# Design review: an antibody Fv against a DUF2642 domain-containing protein

Target, a DUF2642 domain-containing protein from Alicyclobacillaceae: MTFQSMLSSFIGRIVEVFVPGSLFEGTLTSVRTSAIQVTEPPIVYSQPVVVTIPTDNIEYVRVLL

Starting Fv, with heavy (H:) and light (L:) chains each numbered sequentially: VH: QVQLVQSGAEVKKPGSSVKVSCKASGGSISLLAISWVRQAPGQGLEWMGGIYRRYDVTNYAQKFQGRVTITADESTSTAYMELSSLRSEDTAVYYCARVRIIYKVPDFWGQGTLVTVSS VL: DIVMTQSPDSLAVSLGERATINCKSSQSLFDSWYGREGLAWYQQKPGQPPKLLIYWASYRASGVPDRFSGSGSGTDFTLTISSLQAEDVAVYYCQQALDTPFTFGQGTKVEIK

The two are predicted to dock like this:
Amino acid sequence: MTFQSMLSSFIGRIVEVFVPGSLFEGTLTSVRTSAIQVTEPPIVYSQPVVVTIPTDNIEYVRVLL
Amino acid sequence: QVQLVQSGAEVKKPGSSVKVSCKASGGSISLLAISWVRQAPGQGLEWMGGIYRRYDVTNYAQKFQGRVTITADESTSTAYMELSSLRSEDTAVYYCARVRIIYKVPDFWGQGTLVTVSS
Amino acid sequence: DIVMTQSPDSLAVSLGERATINCKSSQSLFDSWYGREGLAWYQQKPGQPPKLLIYWASYRASGVPDRFSGSGSGTDFTLTISSLQAEDVAVYYCQQALDTPFTFGQGTKVEIK
């Protein structure tokens, strides 16, 4: 029923996370009460980046794969 | 909706340089990757390079290495492509395009900037 | 560099008929991070920038009509327009997104027969 419990079912999926003025893209790797983590893919010469996004900042999440 | 607005057309002499700007409007460029692609008149598309600002990575096609510099200014939400030592075969429309990291390909493009190199 | 070769160079198709464009890469485009082929298709009309149609070989971009579909894997890819419309007259390009430089095919011009 909760936003967090619904998102937990999508851990491992590629998501787009919309926040005011920005967008985070990657694999949903963690869902916690106050925050989620998205692992952004490497792009040319870079390493994957884990981004922590406070739940209060999230406008919506789109699940892609 | 983010738009990419490029600087106007330019006429340049051989041996000079051109710097094309690409301003993101209606949104933030801070988390975007930008590619530069050119198209000579009546010809196909040619990837020149890109800047992946979140990762602080710039990459160039080997053909342009040493002549192209791609930069970005987050405070103005503007990316730039500078091409030096211009020759007539550099006459083309130059596009900037936003790359979504999950696609690795441009999902929308600026309007293009015609650069004409003539003596 | 990964070479992208399209066929045919031009194609004339009657309104409402199927148009098929092929793209072949000089090496596999499978991307292990994404688990997909790094292959996109674009439409370009005169005087306009390219428009993304298909990404990851088979996924339609937002707002692209259902008549456009992509298929293929490895080195061989196809863009299909199931029922050609007048507004589909354009040049179509494939692009690989596996390794830099992210090269394009030479383009296929589609016309009404």

All structures and binding outcomes described here were computed predictions, and none was measured.

## CDR-H3 and the target's Glu16 and Glu25

The first design carried H:R100N in CDR-H3, where H:Arg100 formed salt bridges with Glu16 and Glu25 on the target's strands. Incorporating this change was predicted to reduce affinity, so the starting Fv remained the baseline. The variant could not be placed reliably on the target. Asparagine is short and neutral, and probably could not replace a long, positive side chain between these acids.

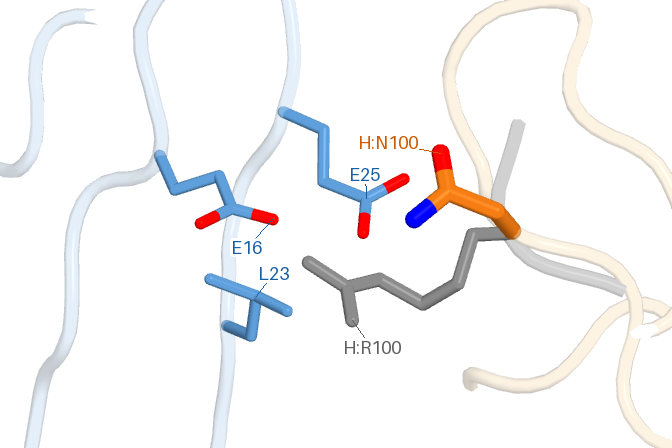
H:R100N is laid onto the baseline pose near target Glu16, Leu23 and Glu25, with the old side chain gray, the new one orange and target residues blue. Each close-up shows one of several predicted models, with close polar atoms joined by dashes; a bond that most other predictions lack is treated as absent in the text.

## The CDRs around the target's strands and 41–48 loop

H:V57H changed a CDR-H2 valine that only grazed the target's Tyr45 and Ser46. The predicted outcome was no real change in binding, and the baseline was kept. The modelled pose was uncertain, leaving it unclear whether the more polar histidine found a partner.

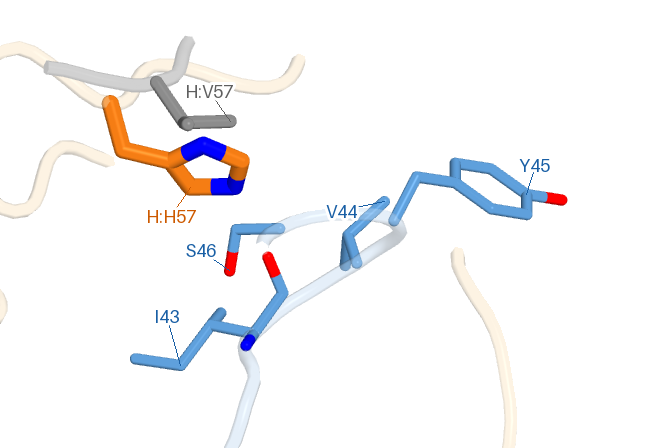
H:V57H is shown with target Ile43, Val44, Tyr45 and Ser46.

H:V57F put an aromatic ring in place of the same valine, at the fringe of target Tyr45 and Ser46. For predicted binding, the change was inconsequential and was not retained. H:Phe57 rested against target Val44, but this contact apparently added little.

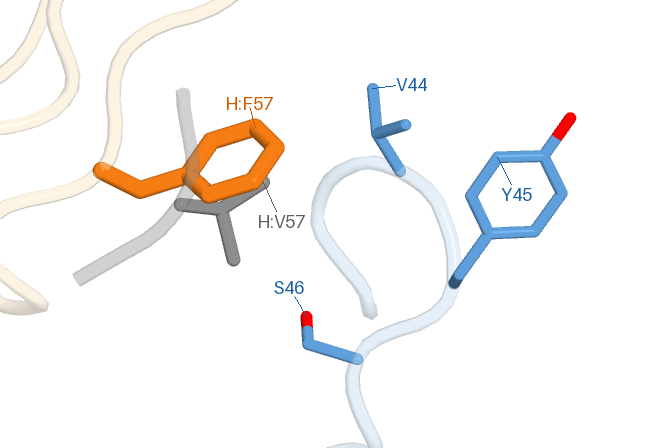
H:V57F is shown beside target Val44, Tyr45 and Ser46.

H:V57L lengthened the side chain that brushed target Tyr45 and Ser46 while keeping it aliphatic. In the model this was neutral for binding, and valine stayed. Leucine made no lasting contact with the target, so its extra hydrophobic surface probably went unused.

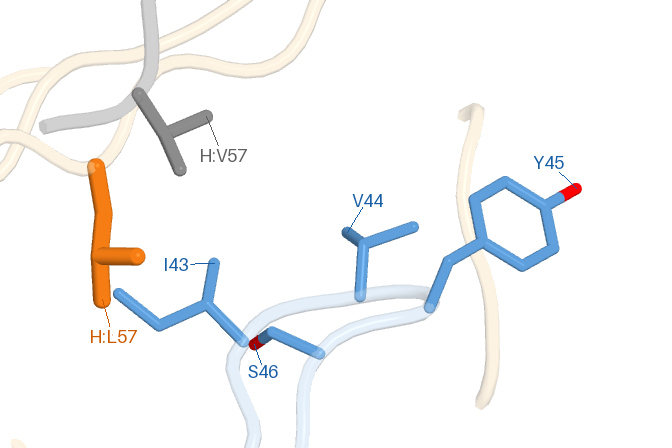
H:V57L appears with target Ile43, Val44, Tyr45 and Ser46.

H:R100D/L:Y34F reversed the charge facing target Glu16 and Glu25 and removed the hydroxyl from a CDR-L1 tyrosine that lay against target Pro41. Predicted affinity decreased relative to the baseline, and neither change was kept. No dependable pose emerged. Repulsion between the new aspartate and the glutamates was a plausible cause, although this design could not separate the two changes.

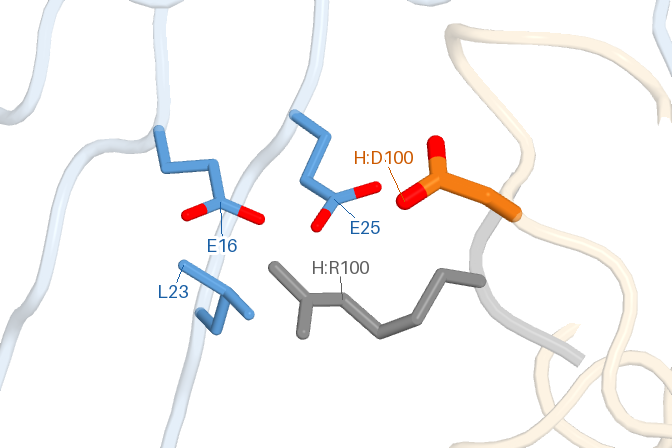
The H:R100D change is shown with target Glu16, Leu23 and Glu25.

H:Y55L replaced a CDR-H2 tyrosine that hydrogen-bonded to target Glu40 and leaned on both that residue and Val49. Incorporating leucine was not expected to alter affinity, and the baseline stood. H:Leu55 retained only the Val49 contact, while L:Trp56 gained one with target Ile14. The tyrosine's bond to Glu40 seemed either to be worth little or to have been offset.

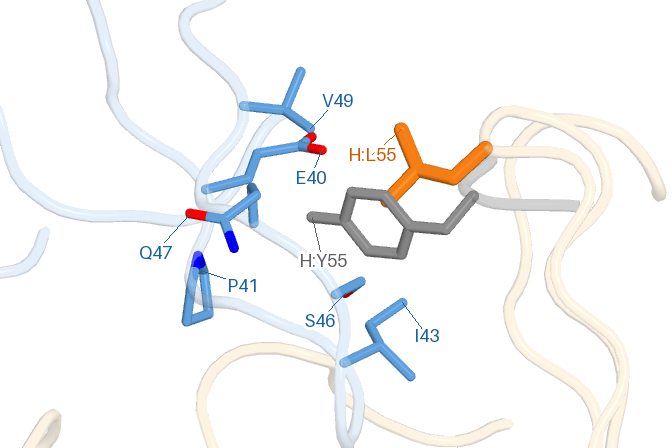
H:Y55L is shown among target Glu40, Pro41, Ile43, Ser46, Gln47 and Val49.

H:V57T swapped the valine skimming target Tyr45 and Ser46 for a polar residue of similar shape. The computed outcome was essentially unchanged binding, so it was set aside. Threonine did contact target Val44 and Tyr45. With histidine, phenylalanine and leucine equally neutral, this position appeared tolerant and peripheral.

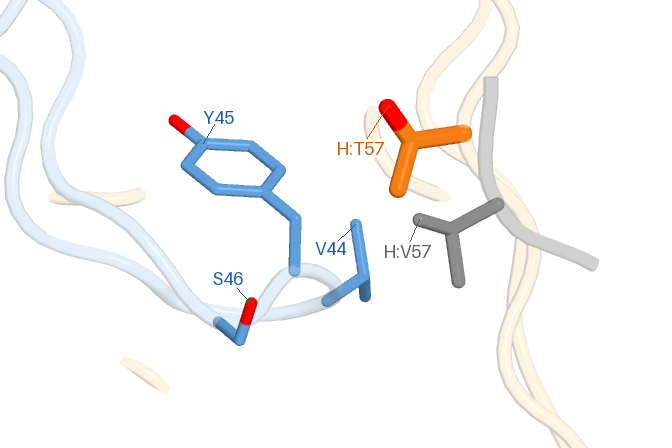
H:V57T appears beside target Val44, Tyr45 and Ser46.

H:Y55R placed a positive charge where tyrosine had hydrogen-bonded to target Glu40 and touched Val49. For predicted binding, the change was beneficial, and this design became the baseline. H:Arg55 formed a salt bridge with Glu40, hydrogen-bonded to the target backbone at Pro41 and Gln47, and lay against Ile43 and Val49. H:Val57 also met target Ile43, and L:Trp56 met target Ile14.

The likely advantage was the guanidinium group, which can pair with an acid while donating hydrogen bonds to loop carbonyls. The leucine design had offered the Val49 and Ile14 contacts without a predicted gain, which pointed toward these polar interactions.

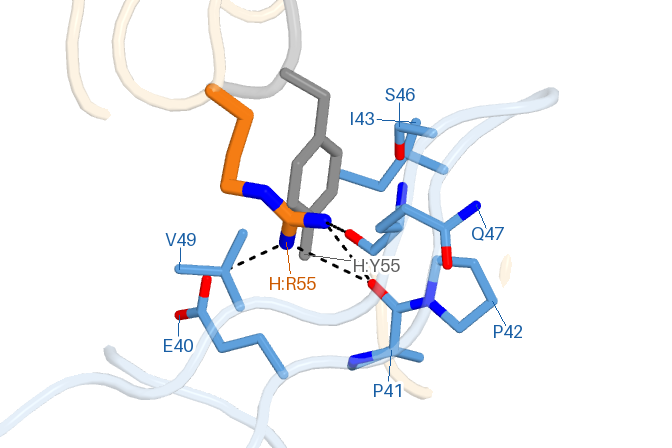
H:Y55R is shown among target Glu40, Pro41, Pro42, Ile43, Ser46, Gln47 and Val49.

## Heavy-chain contacts from target Ile14 to Val49

H:L31S/H:Y52F altered a CDR-H1 leucine in marginal contact with target Gly21 and Ser22, together with a CDR-H2 tyrosine resting on target Ile43. The pair was strongly beneficial for modelled binding and was carried into the baseline alongside H:Y55R. H:Ser31 hydrogen-bonded to Ser22, H:Phe52 stayed on Ile43, and H:Arg55 added a hydrogen bond to target Ser46. A small hydroxyl side chain may have suited Ser22, and a plain ring the nonpolar Ile43, but neither change was tested alone.

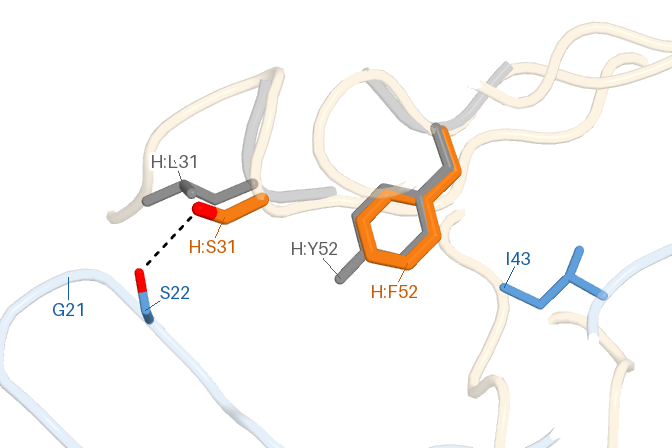
H:L31S/H:Y52F is shown with target Gly21, Ser22 and Ile43.

H:R55S shortened the arginine that paired with target Glu40, bonded to Pro41, Ser46 and Gln47, and touched Ile43 and Val49. Predicted affinity fell sharply against the baseline, and arginine was retained. Serine had no persistent target contact, the pose shifted, and the contacts of H:Val57 with target Ile43 and L:Trp56 with target Ile14 disappeared. This suggested that a long side chain here helped to seat the whole Fv.

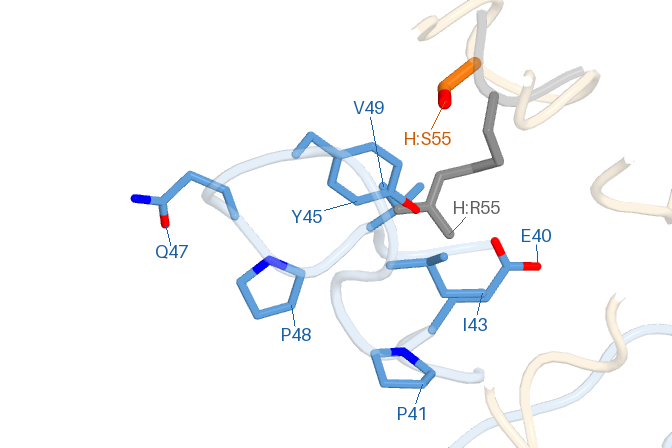
H:R55S appears with target Glu40, Pro41, Ile43, Tyr45, Gln47, Pro48 and Val49.

H:I102E introduced an acid where a CDR-H3 isoleucine nestled against target Ile14, Glu25 and Leu64. Incorporating it was predicted to reduce affinity greatly, and it was dropped. The complex could not be modelled with confidence. A carboxylate would presumably be costly to bury among nonpolar side chains, and could also repel Glu25.

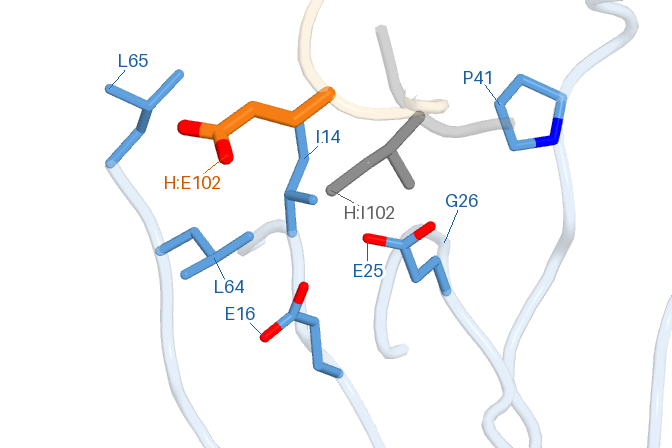
H:I102E is shown among target Ile14, Glu16, Glu25, Gly26, Pro41, Leu64 and Leu65.

H:R54N/L:D99N neutralized a CDR-H2 arginine that lay on target Phe24 and paired with Glu40, along with a CDR-L3 aspartate that had no stable target partner. The predicted outcome was a large loss of binding, so the baseline was unchanged. H:Asn54 scarcely reached Phe24 or Glu40, and L:Asn99 remained unengaged. H:Arg55 lost its hold on target Pro41, Ile43 and Ser46.

H:Arg53 took up a salt bridge to Glu40 and H:Phe52 reached target Val44, evidently without compensating. The contacts pointed toward the loss of H:Arg54, though a light-chain contribution could not be excluded.

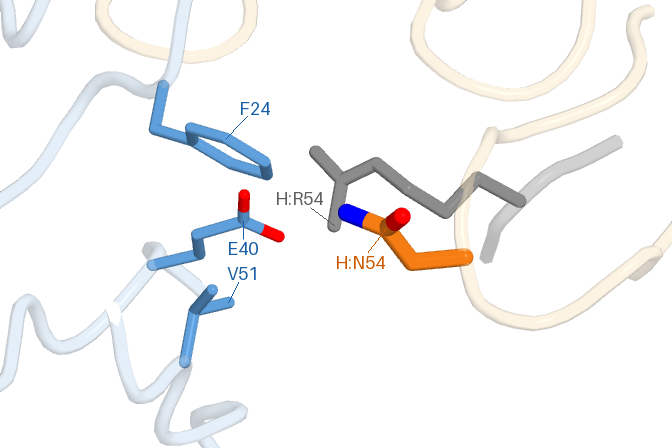
The H:R54N change is shown with target Phe24, Glu40 and Val51.

H:R55K/H:R100K kept the positive charge at both positions. H:Arg55 had engaged target Glu40 and the adjoining loop, while H:Arg100 bridged target Glu16 and Glu25, touched Leu23 and sat near the like-charged Arg62. For predicted binding, the pair was very harmful and was discarded. No trustworthy pose was obtained. Charge alone seemed insufficient at one or both sites, perhaps because lysine lacks arginine's reach and flat array of hydrogen-bond donors.

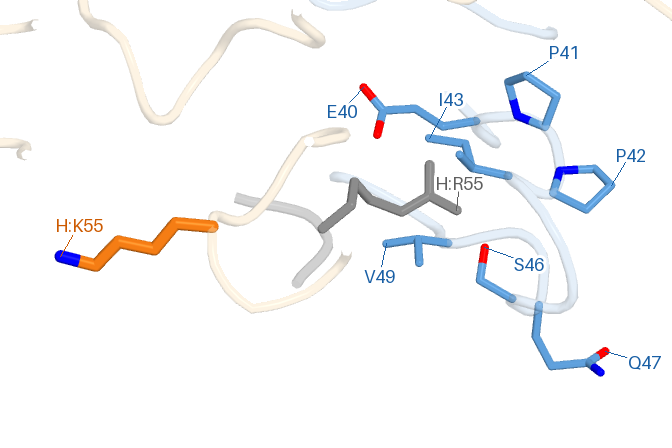
The H:R55K change is laid onto the baseline pose with target Glu40, Pro41, Pro42, Ile43, Ser46, Gln47 and Val49.

H:R100Y substituted a neutral aromatic for the arginine contacting target Glu16, Leu23 and Glu25. It was strongly detrimental to computed binding and was not adopted. Tyrosine hydrogen-bonded to Glu16 and lay against both glutamates. H:Arg98 gained a salt bridge to Glu25, H:Ser28 a backbone hydrogen bond to target Gly21, and H:Ser31 closer packing with target Ser22. However, H:Val57 left target Ile43, and L:Tyr34 and L:Trp56 left target Ile14. The new contacts apparently could not replace arginine's pairing with both acids.

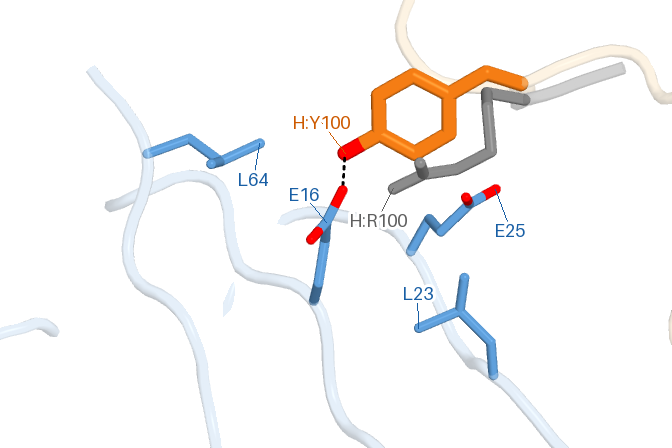
H:R100Y appears with target Glu16, Leu23, Glu25 and Leu64.

## The aromatic positions of CDR-L1 and CDR-H2

L:W33V put a smaller residue in place of a CDR-L1 tryptophan that spanned target Pro41, Pro42 and Pro48. Predicted affinity increased over the baseline, and the change was carried forward. L:Val33 touched only Pro42, so the contacts did not explain the gain. A compact side chain may simply have fitted more easily beside this proline-rich loop.

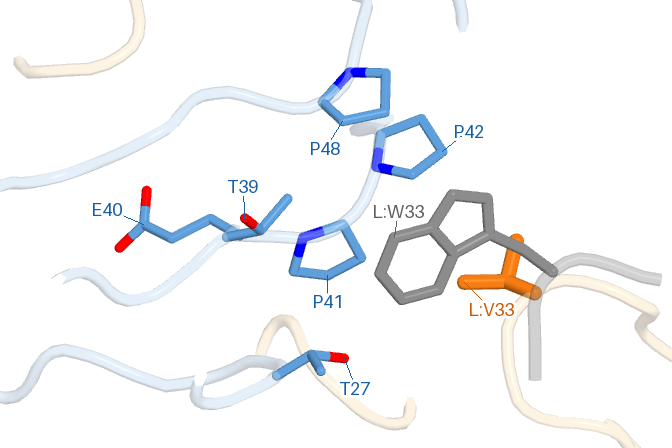
L:W33V is shown with target Thr27, Thr39, Glu40, Pro41, Pro42 and Pro48.

H:F52W/H:R98F enlarged the ring on target Ile43 and replaced a CDR-H3 arginine that only brushed target Leu23. Incorporating both was predicted to weaken affinity greatly, and neither was kept. H:Trp52 contacted target Glu40 and Ile43, H:Phe98 grazed Leu23 and Glu25, and L:Phe102 reached Val44. Meanwhile H:Arg55 and H:Val57 lost Ile43, and H:Arg100 lost Leu23. The indole may have crowded its neighbors, or removing a positive charge near Glu25 may have mattered, but the effects were not separated.

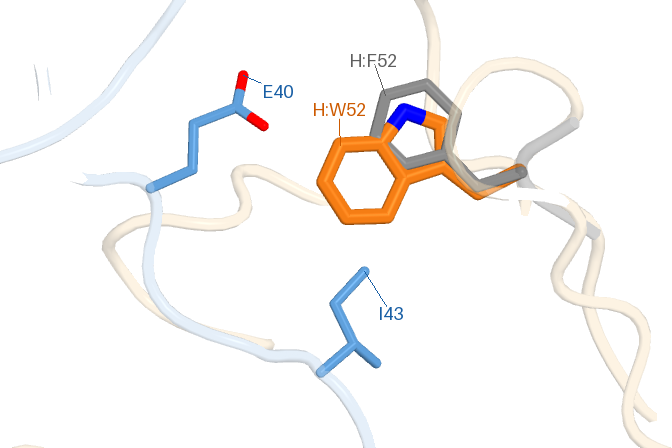
The H:F52W change is shown beside target Glu40 and Ile43.

H:S28G/L:Y34F removed a CDR-H1 side chain lightly touching target Gly21, and the hydroxyl of the tyrosine lying against target Ile14 and Pro41. The modelled outcome was a loss of binding, and the baseline held. H:Gly28 made no consistent contact, L:Phe34 kept only Pro41, and L:Trp56 lost target Leu64. Both designs containing L:Y34F fared worse, hinting at a role for the hydroxyl, but each had another change, and here glycine could have loosened CDR-H1.

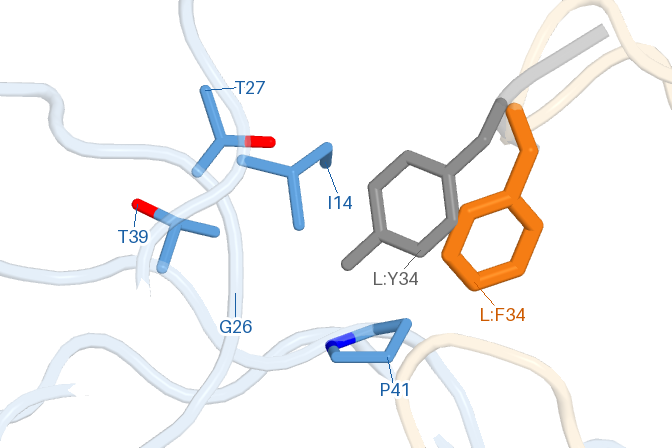
The L:Y34F change appears with target Ile14, Gly26, Thr27, Thr39 and Pro41.

## The whole interface

The best design combined H:L31S/H:Y52F/H:Y55R/L:W33V. It was predicted to bind far better than the starting Fv, and its interface was modelled with confidence.

Final sequence: VH: QVQLVQSGAEVKKPGSSVKVSCKASGGSISSLAISWVRQAPGQGLEWMGGIFRRRDVTNYAQKFQGRVTITADESTSTAYMELSSLRSEDTAVYYCARVRIIYKVPDFWGQGTLVTVSS VL: DIVMTQSPDSLAVSLGERATINCKSSQSLFDSVYGREGLAWYQQKPGQPPKLLIYWASYRASGVPDRFSGSGSGTDFTLTISSLQAEDVAVYYCQQALDTPFTFGQGTKVEIK

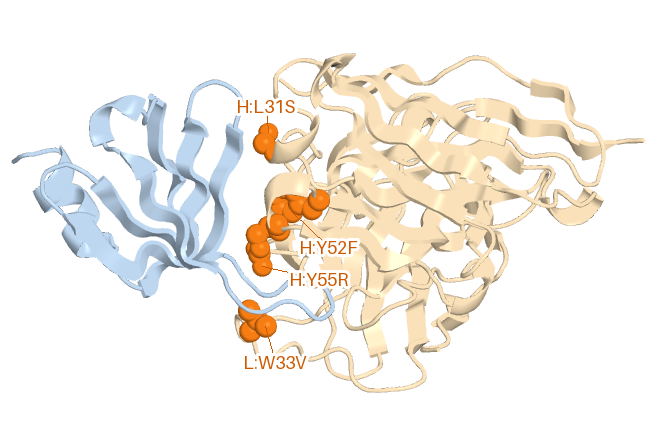
The final complex is shown with the target pale blue, the binder pale orange and the side chains that differ from the start as orange spheres.

The predictions favored arginine against both acidic patches of the target. H:Arg100 paired with Glu16 and Glu25, while H:Arg54 and H:Arg55 converged on Glu40, the former also covering Phe24 and the latter bonding to the neighboring loop. Single changes supported arginine at H:55 and H:100, whereas the case at H:54 rested on contacts and a paired change.

Around those charges, the favored models placed nonpolar side chains of moderate size: H:Ile102 on target Ile14, H:Phe52 on Ile43 and L:Val33 on Pro42. H:Ile101, which was never varied, touched target Pro41 and Ile43 and made a backbone hydrogen bond to Glu25. The rings of L:Tyr34 and L:Trp56 also covered target Ile14. Serine was favored at H:31 in combination with H:Phe52, although its bond to Ser22 was not among the final model's contacts. H:57 accepted every replacement tried and rewarded none.

The predictions argued against an acid at H:102, any of the tested replacements for H:Arg100, serine at H:55, and exchanging H:Arg55 and H:Arg100 together for lysine. Tryptophan at H:52 and phenylalanine at L:34 remained suspect but were never isolated. Overall, they favored long, hydrogen-bonding positive side chains on the target's glutamates, with compact hydrophobic packing beside them.